Biochemist: The target is an SH2 domain of the human tyrosine-protein kinase ZAP-70: WYHSSLTREEAERKLYSGAQTDGKFLLRPRKEQGTYALSLIYGKTVYHYLISQDKAGKYCIPEGTKFDTLWQLVEYLKLKADGLIYCLKEAC

The starting antibody Fv is: VH: QVQLVQSGAEVKKPGASVKVSCKASGYTFTFYQMNWVRQATGQGLEWMGWMFPNNGKTGYAQKFQGRVTMTRNTSISTAYMELSSLRSEDTAVYYCARRGILEDDPEETRGGVWGQGTTVTVSS VL: QSVLTQPPSVSAAPGQKVTISCSGSSSNIGRKYVYWYQQLPGTAPKLLIYSDDKRPSGIPDRFSGSKSGTSATLGITGLQTGDEADYYCGTTDDSPIEPLVFGGGTKLTVL

Co-folded model of the target and the binder:
Amino acid sequence: WYHSSLTREEAERKLYSGAQTDGKFLLRPRKEQGTYALSLIYGKTVYHYLISQDKAGKYCIPEGTKFDTLWQLVEYLKLKADGLIYCLKEAC
Amino acid sequence: QVQLVQSGAEVKKPGASVKVSCKASGYTFTFYQMNWVRQATGQGLEWMGWMFPNNGKTGYAQKFQGRVTMTRNTSISTAYMELSSLRSEDTAVYYCARRGILEDDPEETRGGVWGQGTTVTVSS
Amino acid sequence: QSVLTQPPSVSAAPGQKVTISCSGSSSNIGRKYVYWYQQLPGTAPKLLIYSDDKRPSGIPDRFSGSKSGTSATLGITGLQTGDEADYYCGTTDDSPIEPLVFGGGTKLTVL
């Protein structure tokens, strides 16, 4: 699910290709260091959520739960929406 | 600019209902959870619940279960909070609030954008 | 009873420093970002600190936030009479409906 060099536009094209099932998602880095985007499809619309890293190196969406790794954050978001429109399902 | 504009002050008798509106502008209304928070005079902030405009899903604080209904009209970007069986202790200012969690949200909205408040007075 | 615990009041003279504590748990402050709000009499809460320690545009640097474990602290230096207000901490909680949770508020008096 992690894509080391996708732009926001490329992420949208990738998520819209094939089946557009609710909860289809990917992660991508952003140009601002220490930040990522979680791109998620729901109701055939792609949502882009900010993921930031705090001074202790922990990851979260804004007002969300902090984790030591992106993998832990993704696994948690498969179980709880934590402010997202929908839980994560199929990896892209 | 993200803006939440609430309906005007209301005076109600015990046992009545009140419906407060919150009109959103400057953002895509259906993309964000809306929260309702109230504050009685001289007291703290009390969370009542959230509603997600896209699908109408809600989560209510247990204290308000059975008395509160949170809805929306997506065509006019407006959220509603209705509180029934009003009592004098429901006298408060009621706020709607939305937080910024999307990639494009201005950083300062991450702590929430609040409506101006709606005063509801319940008096016998 | 508020979910987060704040002292009910603090006071200090103009020019002095105060701190306002906010105690929570591992299900809220320990894992979530903390926000601070200033509320002047008769007004809506105004965001003062977001994401534990960041200031919105227009908030002077004499306001600061910090967090350690399950506690957060708002610091105010160079106190001014205009700082007299109620101050609230807030965050989210991991309980099933993921509520917003607030402290009971702290009344700051500048003597």

Structural biologist: All the structures and outcomes here are computed predictions, with no experimental check.

Biochemist: Numbering sequentially along each chain, the first round is heavy Arg110Trp, in CDR-H3. What happens?

Structural biologist: Predicted affinity stays about level, so the parent sequence, our best design so far, keeps arginine. Both side chains rest against target Leu50 and Pro62, and the indole finds no new partner.

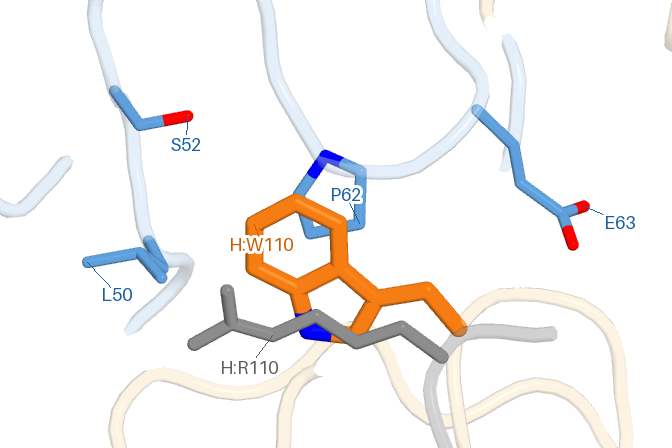
Heavy Arg110Trp, with the old side chain gray, the new one orange, and target residues including Leu50 and Pro62 blue. In every panel, a dashed line is a polar contact in that particular model; some don't hold up in repeat predictions, and the text doesn't count them.

Biochemist: What about light Tyr33Glu, in CDR-L1?

Structural biologist: It is predicted to strengthen binding and enters the parent sequence. Tyrosine lies against target Cys60 and Lys66. Glutamate touches target Cys60 and Pro62 and hydrogen-bonds to the Glu63 backbone, while heavy Arg99 gains a bond to the backbone of target Asp82. These added polar links may explain the gain.

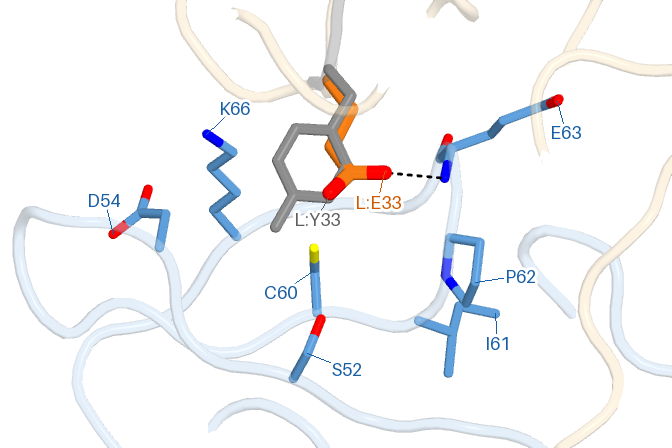
Light Tyr33Glu beside target Cys60, Pro62, Glu63 and Lys66.

Biochemist: And heavy Asn54Gln, in CDR-H2?

Structural biologist: Predicted affinity rises, and glutamine is carried forward. The longer amide still sits against target Tyr42 and Ile85 but gives up asparagine's hydrogen bond to Tyr47. The contacts don't explain this improvement.

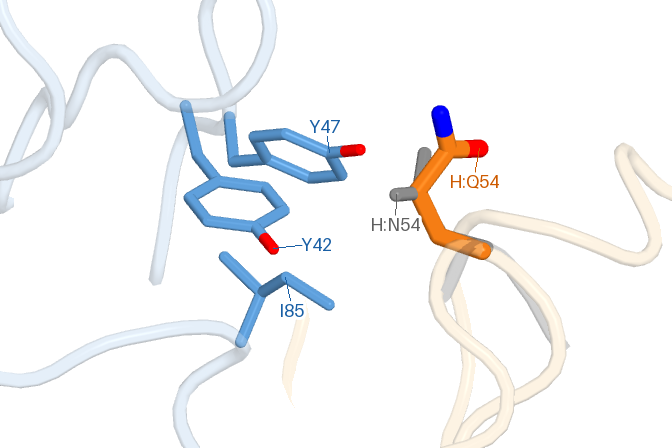
Heavy Asn54Gln with target Tyr42, Tyr47 and Ile85.

Biochemist: How do heavy Ile101Leu and Glu107Gly in CDR-H3 fare together with light Thr92Trp in CDR-L3?

Structural biologist: The set is computed to be unfavorable and is dropped. Heavy Leu101 keeps isoleucine's contacts and adds target Ile61, while heavy position 107 has no lasting contact either way. Light Trp92 leans on target Glu63 but loses threonine's hydrogen bond to its backbone, and other bonds to target Glu63 and Gly64 disappear. Disturbing that loop may be the cost, though no single replacement can be blamed.

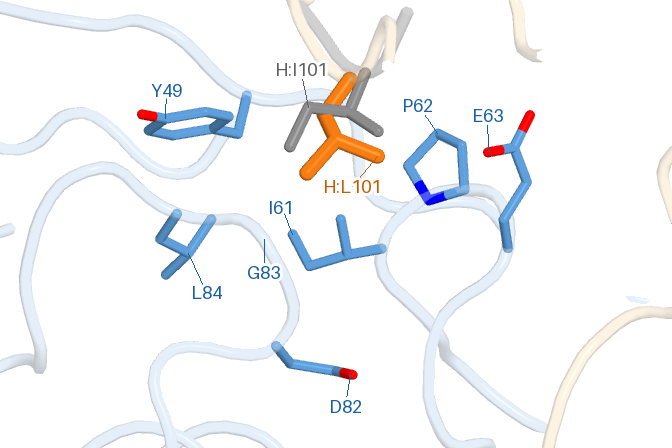
Heavy Ile101Leu among target Tyr49, Ile61, Pro62 and Gly83.

Biochemist: What does light Lys32His do in CDR-L1?

Structural biologist: It is predicted to be harmless but no help, so lysine stays. Histidine preserves the packing and hydrogen bond with target Thr65 while losing the salt bridge to Asp82, which suggests that this bridge is dispensable.

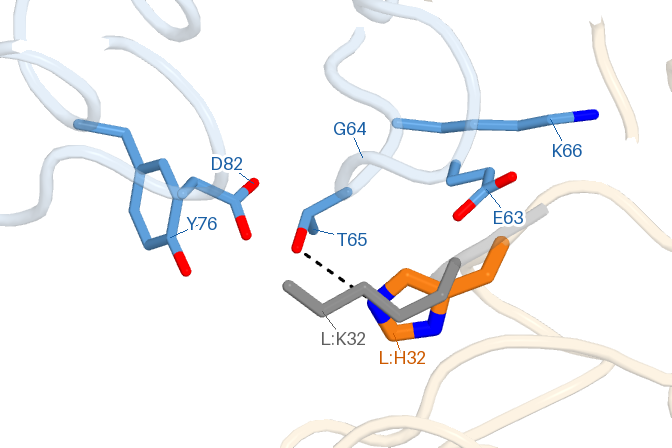
Light Lys32His near target Thr65 and Asp82.

Biochemist: The next round combines heavy Gln54His, heavy Ile101Tyr and, in CDR-L3, light Glu98His. What is the result?

Structural biologist: Predicted affinity rises slightly, and all three join the parent sequence. Light Glu98 bonds to the backbone of target Ala81 and Asp82, but puts a negative charge near that aspartate. Histidine removes the charge, lies against target Lys80 and Asp82, and hydrogen-bonds to Tyr76.

Heavy His54 trades contact with target Ile85 for a bond to Tyr47. Heavy Tyr101 covers target Leu50 and Pro62, giving up Tyr49, Gly83 and a backbone bond to Leu50. Relief of charge repulsion is a plausible contributor, but the three effects can't be separated.

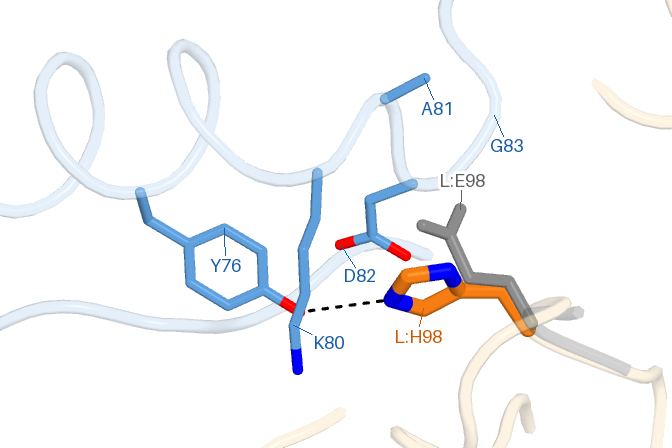
Light Glu98His beside target Tyr76, Lys80 and Asp82.

Biochemist: And light Asp94Tyr, also in CDR-L3?

Structural biologist: It is predicted to weaken binding slightly and isn't kept. Aspartate has a hydrogen bond to target Tyr76 and a salt bridge to Lys80, whereas tyrosine simply rests on Thr65 and Tyr76. Heavy Arg99 also loses its salt bridge to target Glu63. The ring's packing may not quite repay those losses.

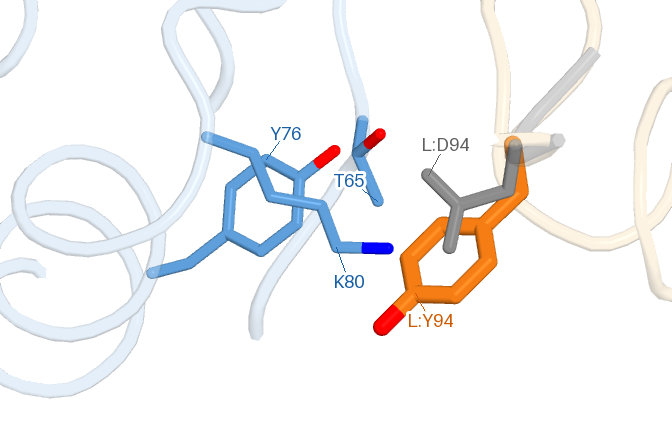
Light Asp94Tyr with target Thr65, Tyr76 and Lys80.

Biochemist: What happens with heavy Tyr101Leu?

Structural biologist: Predicted affinity falls, so tyrosine remains. Leucine keeps target Pro62 and recovers Tyr49, Gly83 and the backbone bond to Leu50, so its own contacts don't account for the decline. Elsewhere, heavy Arg99 loses its salt bridge to target Asp82 and heavy Gly100 its bond to target Glu63, which might matter more.

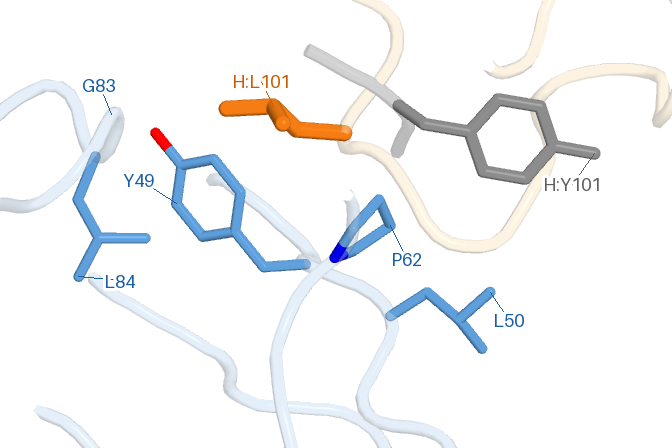
Heavy Tyr101Leu among target Tyr49, Leu50, Pro62 and Gly83.

Biochemist: And heavy Tyr101Ile, restoring the starting residue?

Structural biologist: That is computed to be about neutral, and the parent sequence stands. Isoleucine here touches only target Pro62, so tyrosine's extra contact with Leu50 seems to be worth little.

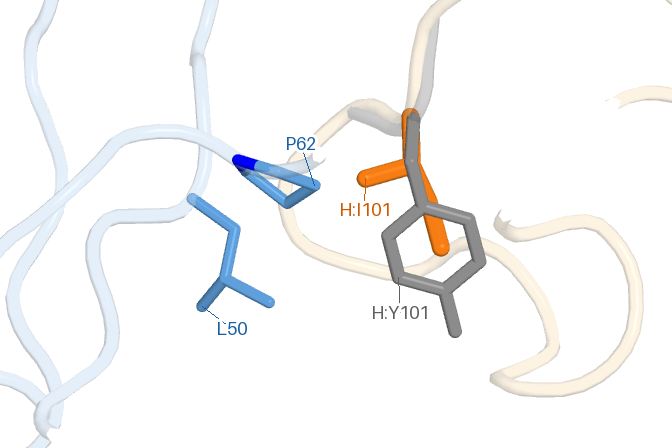
Heavy Tyr101Ile beside target Leu50 and Pro62.

Biochemist: How about heavy His54Gln with heavy Thr109Gln, in CDR-H3?

Structural biologist: The pair is predicted to be slightly helpful, and both are adopted. Heavy Gln54 gives up the bond to target Tyr47 and regains Ile85, keeping Tyr42. Heavy position 109 makes no persistent target contact before or after. The restored packing may help, but an indirect effect of heavy Gln109 on its loop is also possible.

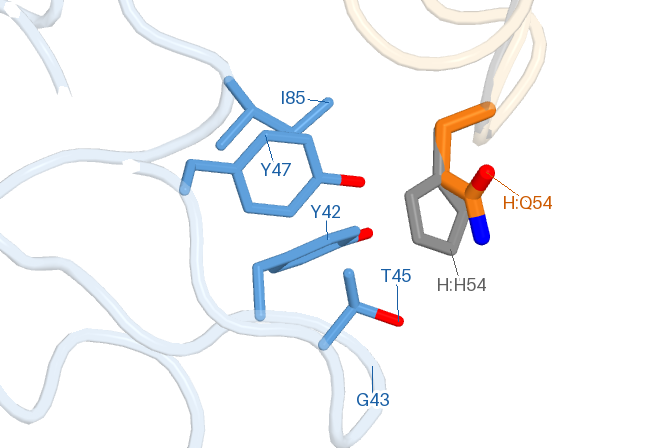
Heavy His54Gln with target Tyr42, Tyr47 and Ile85.

Biochemist: What does heavy Tyr101Leu do in this new parent sequence?

Structural biologist: Predicted affinity hardly moves, and tyrosine is retained. Leucine again reaches target Tyr49 and Gly83 and bonds to the Leu50 backbone, while heavy Arg99 loses two hydrogen bonds to the target backbone. Its salt bridge to target Asp82 isn't lost this time, which may be why the same replacement costs less.

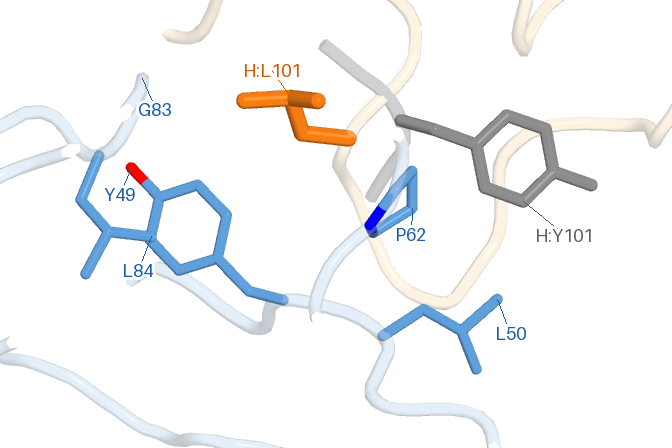
Heavy Tyr101Leu near target Tyr49, Leu50, Pro62 and Gly83.

Biochemist: And heavy Gln54His together with light His98Asn?

Structural biologist: They are predicted to weaken binding, and neither is kept. Heavy His54 again exchanges target Ile85 for Tyr47. Light Asn98 keeps the bond to target Tyr76 and adds bonds to Asp82, but no longer touches Lys80. Lost packing at either site could be responsible, and new hydrogen bonds often bring little because they replace bonds to water.

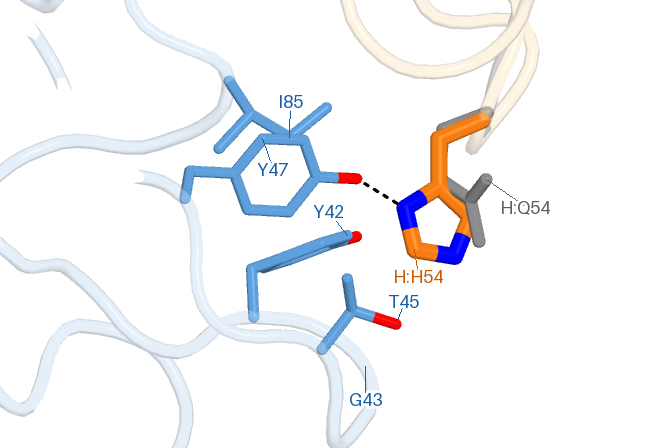
Heavy Gln54His beside target Tyr42, Tyr47 and Ile85.

Biochemist: What about heavy Leu102Gly, in CDR-H3?

Structural biologist: It is predicted to be harmful, so leucine stays. Leucine lies against target Tyr49, while glycine only grazes His48 and Leu50. Removing the side chain probably costs hydrophobic contact and may also loosen the loop.

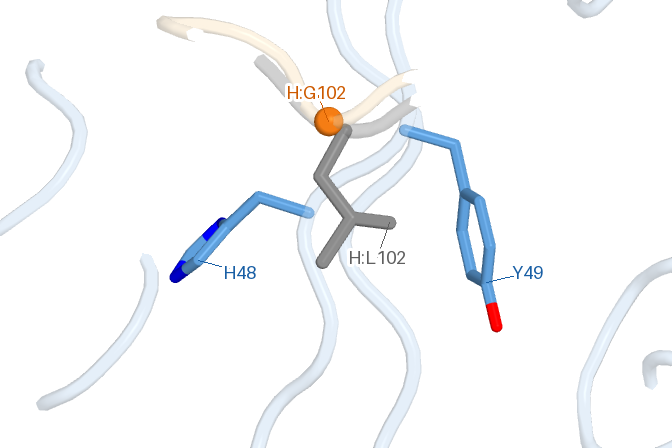
Heavy Leu102Gly with target His48 and Tyr49.

Biochemist: How does heavy Tyr101Trp fare with light Thr92Arg?

Structural biologist: Modelled binding is about the same, and the parent sequence is unchanged. Tryptophan keeps target Pro62 but loses Leu50. Arginine forms a salt bridge with target Glu63 in place of threonine's packing and backbone bond, and heavy Arg99 loses its bonds to the backbone of target Glu63 and Asp82. Gains and losses may cancel, or each may be small.

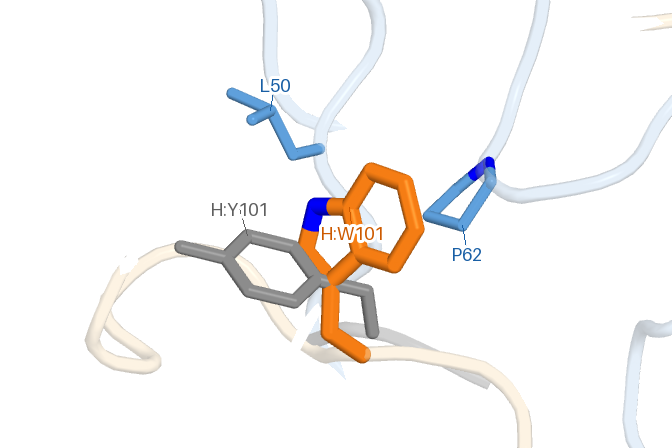
Heavy Tyr101Trp near target Leu50 and Pro62.

Biochemist: And heavy Phe52Leu, in CDR-H2?

Structural biologist: It is computed to be neutral and isn't adopted. Phenylalanine sits on target Leu84 and Ile85, whereas leucine just brushes Ile85. The contacts don't explain why that loss is tolerated.

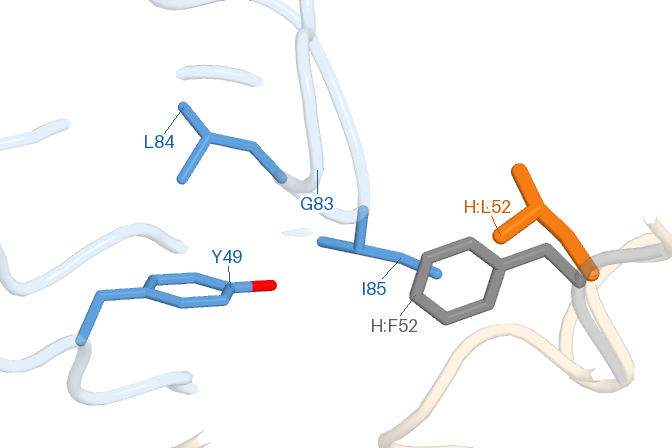
Heavy Phe52Leu beside target Leu84 and Ile85.

Biochemist: What comes of light Asp94Thr?

Structural biologist: Predicted affinity holds steady, so aspartate remains. In this parent sequence it hydrogen-bonds to target Thr65 and Tyr76 but sits near the negative Asp82. Threonine makes only glancing contact, so shedding the repulsion may offset losing the bonds.

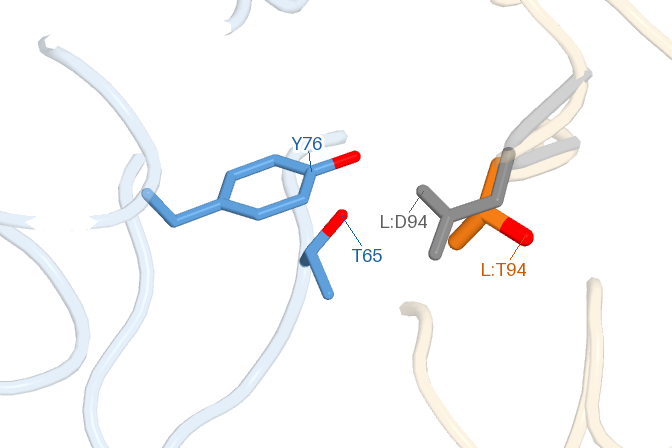
Light Asp94Thr with target Thr65 and Tyr76.

Biochemist: Next are heavy Asp104Gln in CDR-H3, light Asp53Tyr in CDR-L2, and light His98Lys. What do they do?

Structural biologist: Together they are computed to be unfavorable, and all are discarded. Heavy Asp104's salt bridges to target Arg8 and Arg30 give way to simple contact with Arg8. Light Tyr53 touches target Lys55 and bonds to its backbone, but the salt bridge is gone. Light Lys98 keeps target Tyr76 and Asp82 and loses Lys80. The lost charge pairs are a likely cause, though this round isolates none of them.

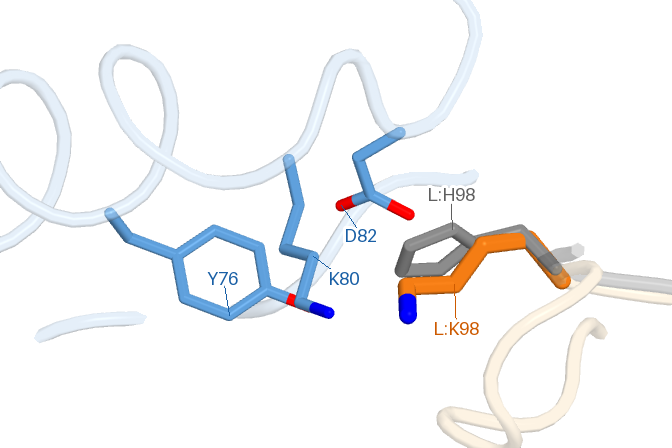
Light His98Lys near target Tyr76, Lys80 and Asp82.

Biochemist: And light Asp53Arg alone?

Structural biologist: Predicted affinity falls, and aspartate is kept. Arginine still touches target Lys55, but a salt bridge becomes a pair of neighboring positive charges. This suggests that the position prefers an acid, which also fits the previous round.

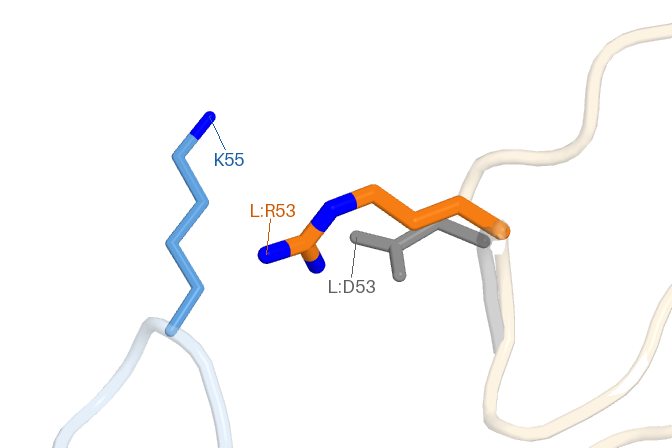
Light Asp53Arg beside target Lys55.

Biochemist: Which design is best overall?

Structural biologist: The one with heavy Asn54Gln, Ile101Tyr and Thr109Gln, plus light Tyr33Glu and Glu98His. It is predicted to bind far more strongly than the start, and its interface is modelled with confidence: VH: QVQLVQSGAEVKKPGASVKVSCKASGYTFTFYQMNWVRQATGQGLEWMGWMFPQNGKTGYAQKFQGRVTMTRNTSISTAYMELSSLRSEDTAVYYCARRGYLEDDPEEQRGGVWGQGTTVTVSS VL: QSVLTQPPSVSAAPGQKVTISCSGSSSNIGRKEVYWYQQLPGTAPKLLIYSDDKRPSGIPDRFSGSKSGTSATLGITGLQTGDEADYYCGTTDDSPIHPLVFGGGTKLTVL

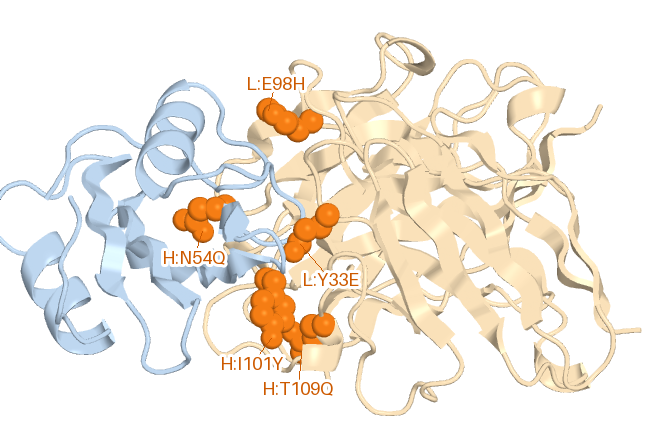
The whole final complex, with the target pale blue, the binder pale orange, and side chains that differ from the start as orange spheres.

Biochemist: So what does this target want from a binder?

Structural biologist: The predictions favor acids facing its basic residues: light Asp53 at target Lys55 and, less directly supported, heavy Asp104 at target Arg8 and Arg30. Heavy Glu103 pairs with target Arg8, Arg28 and Arg30, and heavy Arg99 supplies a positive charge for target Glu63 and Asp82. Both look central, although neither is varied.

The clearest single gains are glutamate at light 33, bonding to the target Glu63 backbone, and glutamine at heavy 54, against target Tyr42 and Ile85. The predictions also favor a hydrophobic side chain at heavy 102, on target Tyr49. Histidine appears to suit light 98, though only combined replacements support that.

Heavy 101 accepts several large side chains over target Pro62, with leucine depending on context, and heavy 52, heavy 110 and light 32 each tolerate the replacement tried. The predictions argue against a positive charge at light 53, glycine at heavy 102 and, mildly, tyrosine at light 94.